Client: What are we starting from, and how does the binder sit?

Consultant: The target is a glutaredoxin family protein from Virgibacillus, and the binder is a nanobody. All structures and binding effects here come from computation and await experimental testing.

Client: Here is the target sequence: MNERNVIVYVSDDCSQCDKLLAHLNTLNVNFQTKNVSENHEYMEQLQEKGVFGTPVTFVDDQMVLGLQKNKINRILSAGNQGSTFFSSEYGSY

And here is the starting nanobody: QVQLQESGGGLVQPGGSLRLSCAASGSVSDIELAGWYRQPPGKQREWVATINDEDITYYADSVKGRFAISRDNAKNTVYLQMNDLKPEDTAVYYCNALIDGRVSWGQGTQVTVSS

This is the structural model for those sequences.
Amino acid sequence: MNERNVIVYVSDDCSQCDKLLAHLNTLNVNFQTKNVSENHEYMEQLQEKGVFGTPVTFVDDQMVLGLQKNKINRILSAGNQGSTFFSSEYGSY
Amino acid sequence: QVQLQESGGGLVQPGGSLRLSCAASGSVSDIELAGWYRQPPGKQREWVATINDEDITYYADSVKGRFAISRDNAKNTVYLQMNDLKPEDTAVYYCNALIDGRVSWGQGTQVTVSS
Repeated sequence: MNERNVIVYVSDDCSQCDKLLAHLNTLNVNFQTKNVSENHEYMEQLQEKGVFGTPVTFVDDQMVLGLQKNKINRILSAGNQGSTFFSSEYGSY
Repeated sequence: QVQLQESGGGLVQPGGSLRLSCAASGSVSDIELAGWYRQPPGKQREWVATINDEDITYYADSVKGRFAISRDNAKNTVYLQMNDLKPEDTAVYYCNALIDGRVSWGQGTQVTVSS
């Protein structure tokens, strides 16, 4: 089980997405991309969370809208030890 | 830490209106997103409406034209105006808010649309 789960939702023809991915690469962060232009299910996942735009970055249980480099850096640097995926998904429980 | 509390639910006849409120308290910083969700009896919770920090709004198809989300920054409160209510709008309504990367949820308020 990996220590940080980083997922980035992106779309085609999105300069902010390109800048965000470049930023994550300079940090040597492993991440998974989900391209909403290639798979409509990814867009539905965002809309069910009330999100209408890309990029969107999830770091474990935290969500960062748009190109917010400083917020991403702070969340990654915090190294949230012991965080749980189960308790943070929309706080539905 | 932020606490969200919904209010304004109740029993209403079909065609009626209700206004839900979602008051944020605690160490409230900028709210980047706020939303309303509902859980009908025996069904999964579903998204209803969202308002972002630019006051741009989005709605589920089932409520477009009948519901309006808004916010009052001075009161740290988010509203859902529900007009032309139908029995299928019966649900527990929840608000949420994205603040500093974390999503907080309210406890829910019951809305019942019945004769």

Consultant: I number each chain sequentially, without an antibody scheme. The binder's CDR3 lies against a target strand: L98 packs against M63 and L65, G101 makes a backbone hydrogen bond with M63, and R102 rests on Q62. Its D100 forms a salt bridge with the target's helical R74.

In CDR1, E32 pairs with target K71 and hydrogen-bonds to Q68, while L33 touches L65. Framework W47 and CDR2 residues T50 and Y58 cover the target's E48, G50 and F52 between them, and framework Y37 hydrogen-bonds to the backbone of target K49. Each variant is compared with the template, the best design so far.

Client: What does G101→S do in CDR3?

Consultant: Predicted affinity is higher, and this variant becomes the template. Serine keeps glycine's backbone hydrogen bond to target M63 and adds no steady contact, so the contacts don't explain the gain. A less flexible loop is one possibility.

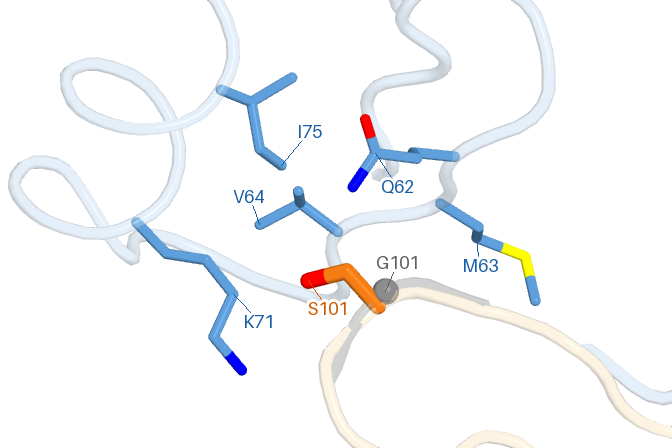
G101→S near target Q62, M63 and K71, with the old side chain gray, the new one orange and target residues blue. Here and below, any dashes link polar atoms that lie close in one sampled model; some don't hold up in repeat predictions, and the text doesn't count them.

Client: And N52→Y in CDR2?

Consultant: It raises predicted affinity and is carried forward. Asparagine has no steady target contact, whereas tyrosine hydrogen-bonds to the backbone of target F52 and packs against L65. Its long aromatic side chain with a polar tip seems suited to a surface offering both backbone groups and nonpolar carbon.

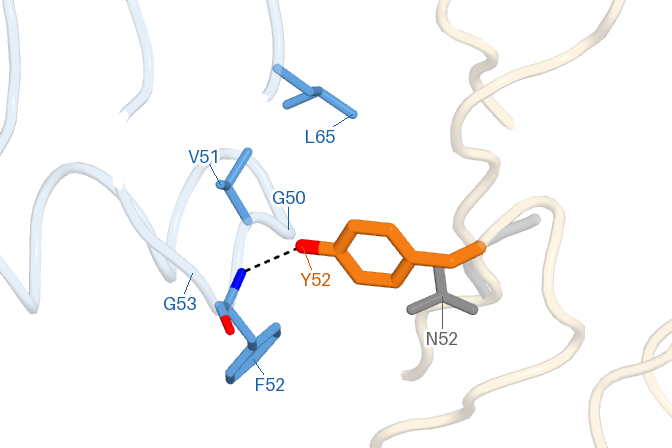
N52→Y beside target V51, F52 and L65.

Client: What about L98→F together with R102→D?

Consultant: Predicted affinity is much lower, so the template stays. In the template, L98 lies against target M63 and L65, while R102 touches Q62 and forms a salt bridge with D61. The variant has no reliably modeled placement. Phenylalanine might crowd the strand and aspartate might repel D61, but this pair cannot separate those effects.

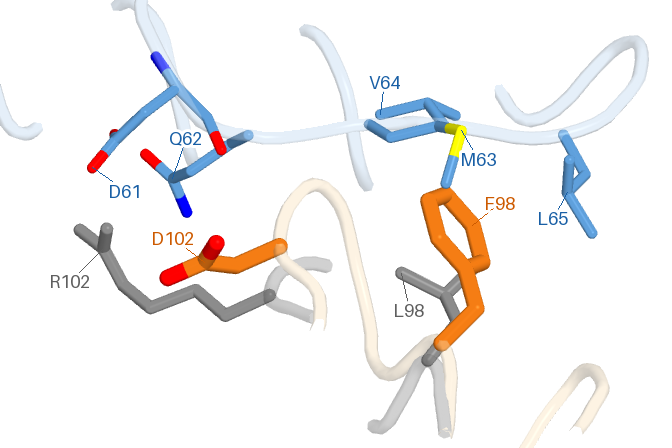
L98→F and R102→D overlaid on the template's pose, near target D61, Q62, M63 and L65.

Client: How does Y52→P fare?

Consultant: It comes out far lower in predicted affinity. Proline loses tyrosine's hydrogen bond to target F52 and its packing against L65, with nothing steady in return. Its constrained backbone may also distort CDR2.

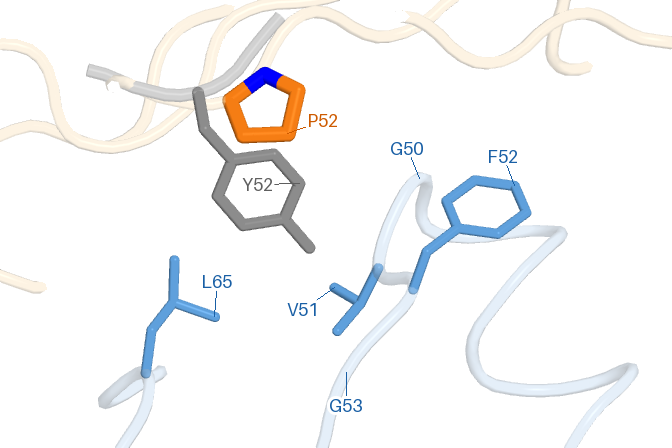
Y52→P near target V51, F52 and L65.

Client: What happens with L33→M in CDR1?

Consultant: Predicted affinity is essentially unchanged, and leucine stays. In the template it only grazes target G50, V51 and L65, while methionine settles against V51, M63 and L65. Fuller contact need not bring a benefit, perhaps because ordering a flexible methionine has its own cost.

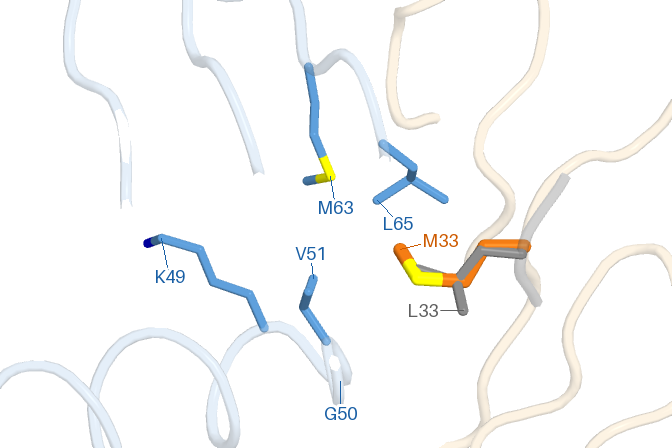
L33→M facing target V51, M63 and L65.

Client: And L33→G?

Consultant: That sharply lowers predicted affinity, and the binding arrangement becomes uncertain. Leucine's light contacts hardly account for so large a drop. Since methionine is tolerated, I infer that a nonpolar side chain here fills space or supports the binder's loops, which glycine cannot do.

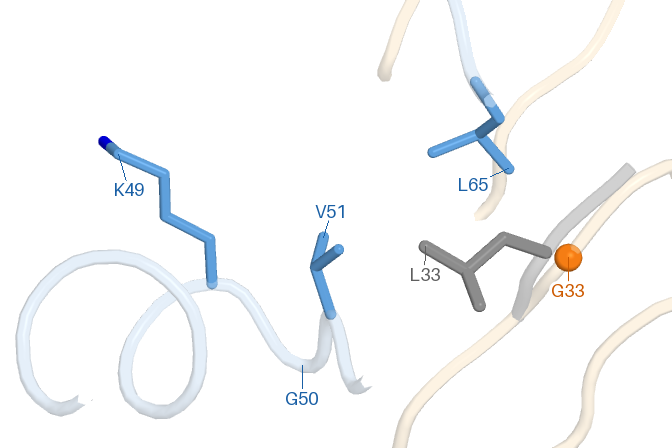
L33→G overlaid on the template's pose, near target G50, V51 and L65.

Client: Suppose we combine D53→S in CDR2 with S101→T.

Consultant: Predicted affinity is higher, and both mutations enter the template. Binder position 53 has no steady target contact before or after. T101 keeps the backbone bond to target M63, adds a hydrogen bond to Q62, and packs against Q62, K71 and I75. Meanwhile, the binder's Y37 loses a hydrogen bond to the target's G50 backbone.

Threonine's hydroxyl and methyl groups plausibly suit this partly polar spot between strand and helix, though neither mutation can take the credit alone.

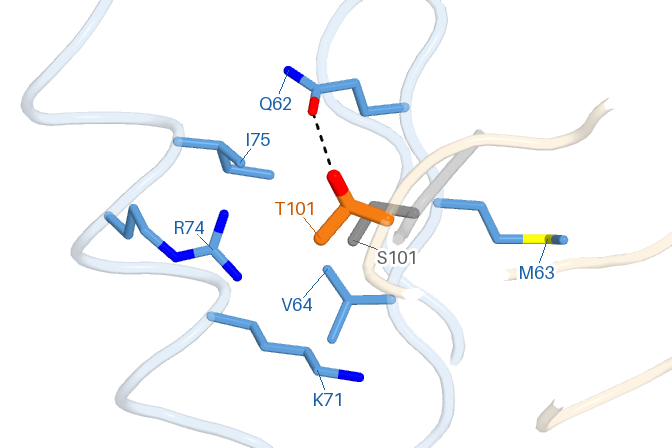
S101→T among target Q62, M63, K71 and I75.

Client: What does L98→F do by itself?

Consultant: The variant has much lower predicted affinity. Phenylalanine lies against target M63 and L65 just as leucine does, but the binder's Y52 loses its contact with L65 while L33 gains one. The larger ring may disturb how neighboring side chains fit. It could therefore account for the earlier drop with R102→D, although the template differs.

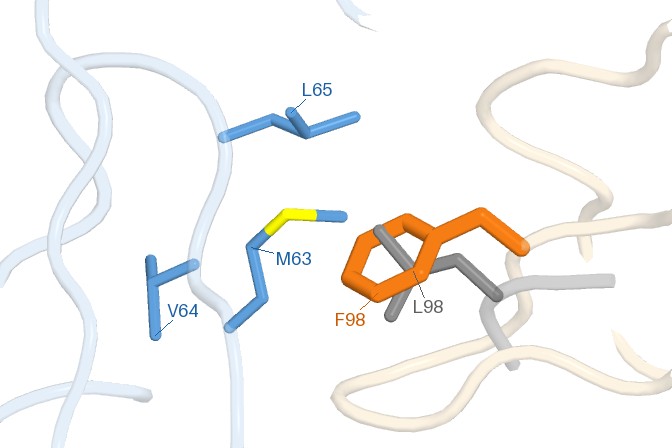
L98→F against target M63, V64 and L65.

Client: How about Y52→L with T101→I?

Consultant: Together they lower predicted affinity. L52 has none of tyrosine's steady contacts. I101 retains the backbone bond to target M63 and the packing against Q62, K71 and I75, but lacks the hydroxyl to bond with Q62.

Elsewhere, binder R102 lets go of D61 and Q62, while L33 and V103 pick up contacts with target L65 and M63, respectively. Lost polar interactions may outweigh that packing, but I cannot divide the effect between the mutations.

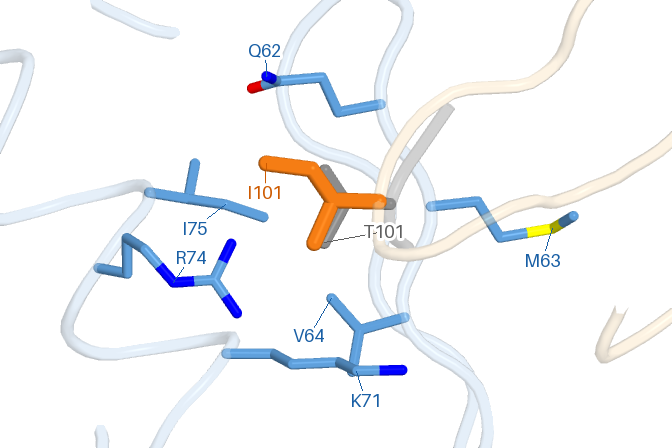
T101→I among target Q62, M63, K71 and I75.

Client: What comes of T50→R in CDR2?

Consultant: Predicted affinity falls a long way. Arginine preserves threonine's packing and hydrogen bond at target G50, and even reaches F52. However, the binder's Y37 loses its bond to the K49 backbone, and its W47 comes off G50. A long, charged side chain probably disrupts the framework's close fit to this target loop.

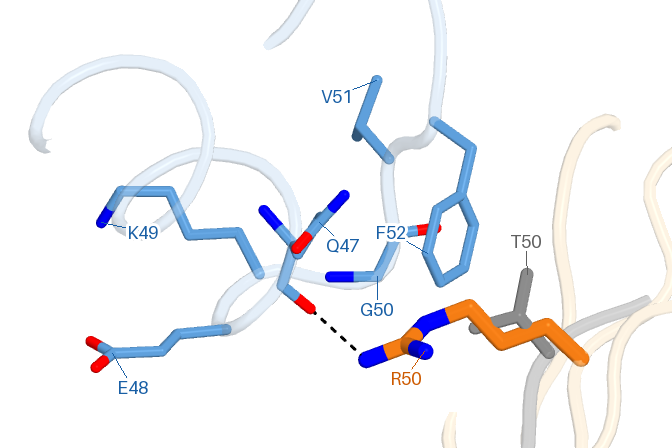
T50→R beside target K49, G50 and F52.

Client: And Y58→F, also in CDR2?

Consultant: There is no real change in predicted affinity, so tyrosine is retained. Either ring packs against target F52, which suggests that the hydroxyl is dispensable. The binder's Y37 regains its bond to the G50 backbone, without evident benefit.

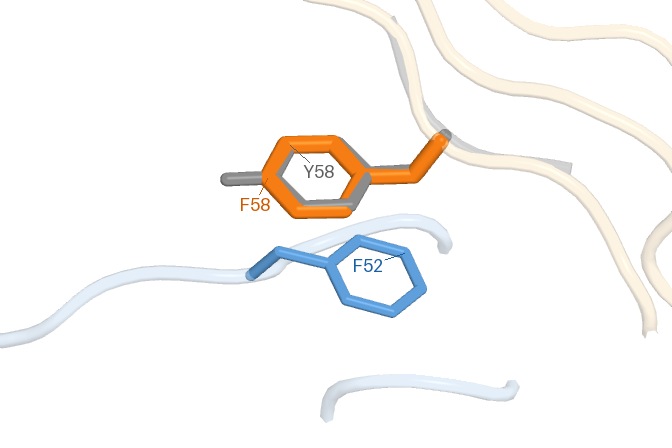
Y58→F next to target F52.

Client: What if we pair Y52→N with T101→G?

Consultant: Restoring these starting residues makes predicted affinity much lower. N52 gives up the contacts with target F52 and L65. G101 keeps only the backbone bond to M63, losing Q62, K71 and I75. The binder's L33 gains contact with L65, apparently too little to compensate. This fits the earlier gains at both positions without showing which matters more.

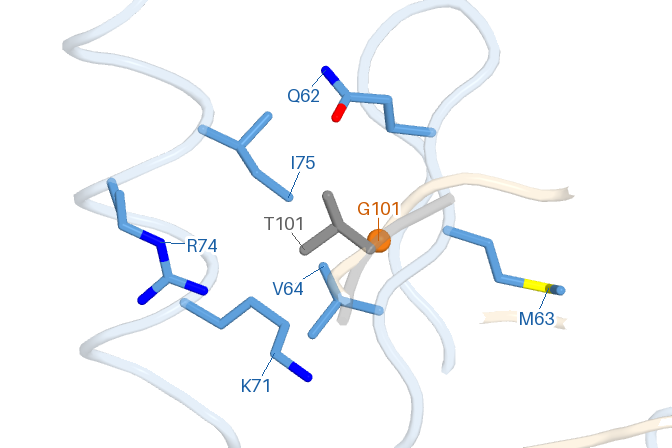
T101→G near target Q62, M63, K71 and I75.

Client: What is the effect of L98→P?

Consultant: It gives a large drop in predicted affinity, and the model finds no convincing way to seat the binder. Proline probably cannot reproduce leucine's fit against target M63 and L65, and it may also bend the start of CDR3.

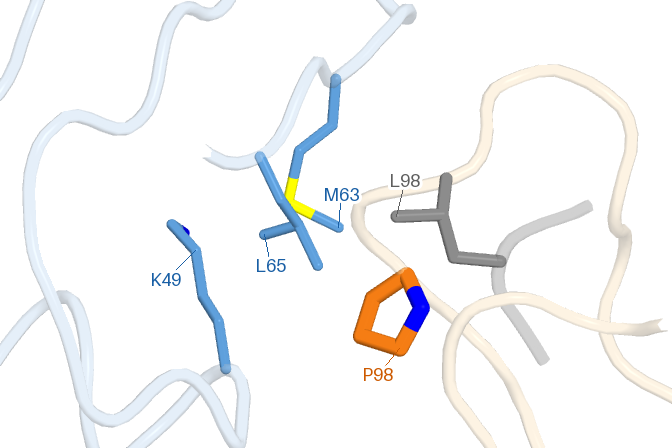
L98→P overlaid on the template's pose, near target K49, M63 and L65.

Client: Where does Y58→L leave us?

Consultant: With lower predicted affinity. Leucine still touches target F52, and the binder's L33 gains contact with L65. Since phenylalanine can stand in for tyrosine, a flat aromatic face probably meets the target's ring better than a branched aliphatic group does.

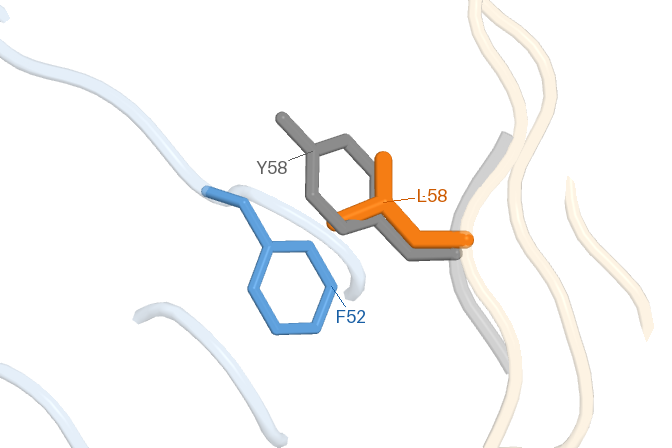
Y58→L next to target F52.

Client: How does L98→E turn out?

Consultant: Predicted affinity is far lower, with no dependable binding geometry. Glutamate would put a charge where leucine meets the target's nonpolar M63 and L65, and burying it is likely costly. Taken with phenylalanine and proline, this suggests that the position is selective for both shape and hydrophobicity.

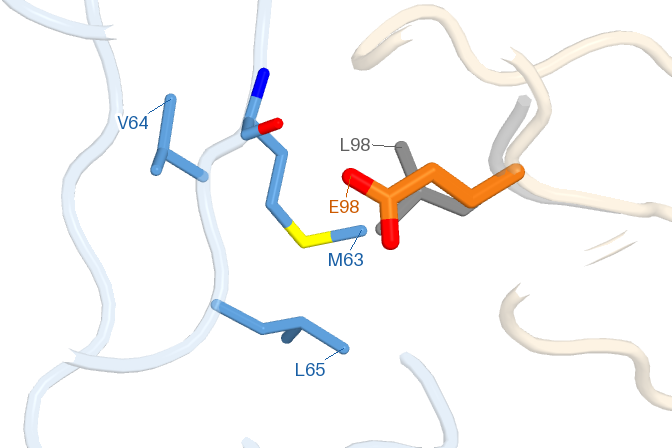
L98→E overlaid on the template's pose, near target M63, V64 and L65.

Client: And R102→V?

Consultant: Predicted affinity stays about level, and the template keeps arginine. Valine gives up the salt bridge to target D61 and only brushes Q62. That bridge thus seems to contribute little overall, perhaps because water competes for both charges.

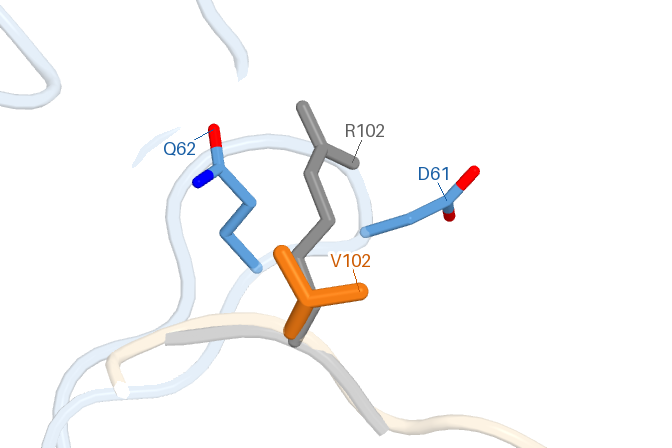
R102→V near target D61 and Q62.

Client: Which design is best overall?

Consultant: The template carrying N52→Y, D53→S and G101→T, the last reached through serine. Its predicted affinity is much higher than the starting design's, and its interface is modeled with confidence.

Its sequence is: QVQLQESGGGLVQPGGSLRLSCAASGSVSDIELAGWYRQPPGKQREWVATIYSEDITYYADSVKGRFAISRDNAKNTVYLQMNDLKPEDTAVYYCNALIDTRVSWGQGTQVTVSS

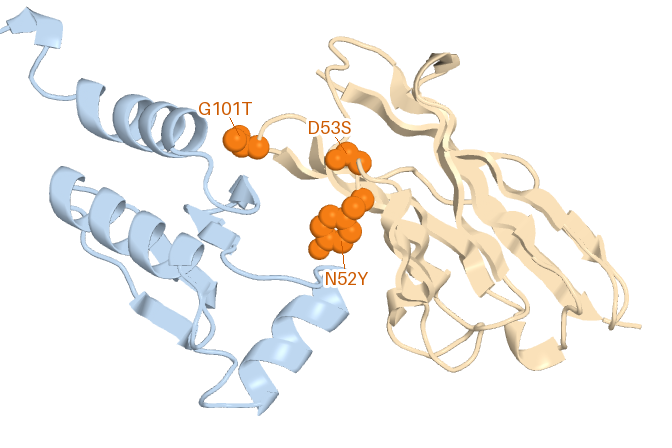
The final complex, with the target pale blue, the binder pale orange and side chains that differ from the start as orange spheres.

Client: So what does this target want from a binder?

Consultant: The predictions favor a close nonpolar fit to the target's M63 and L65, bordered by well-placed hydrogen bonds. On the binder, that means leucine at 98, with leucine or methionine nearby at 33. Tyrosine at 52 links L65 to the target's F52 backbone, while an aromatic ring at 58 meets the F52 side chain. Compact threonine at 50 leaves room for framework Y37 and W47 against target K49 and G50.

At binder position 101, the favored design uses threonine to engage target Q62, K71 and I75 while keeping the backbone bond to M63. The salt bridges from binder E32 to K71 and D100 to R74 persist, though no variant tests them. Position 102 tolerates valine, and the role of S53 is unresolved.

The predictions argue against phenylalanine, proline or glutamate at 98, glycine at 33, arginine at 50, proline at 52 and leucine at 58. An added contact does not by itself raise predicted affinity, so check what each mutation does to its neighbors.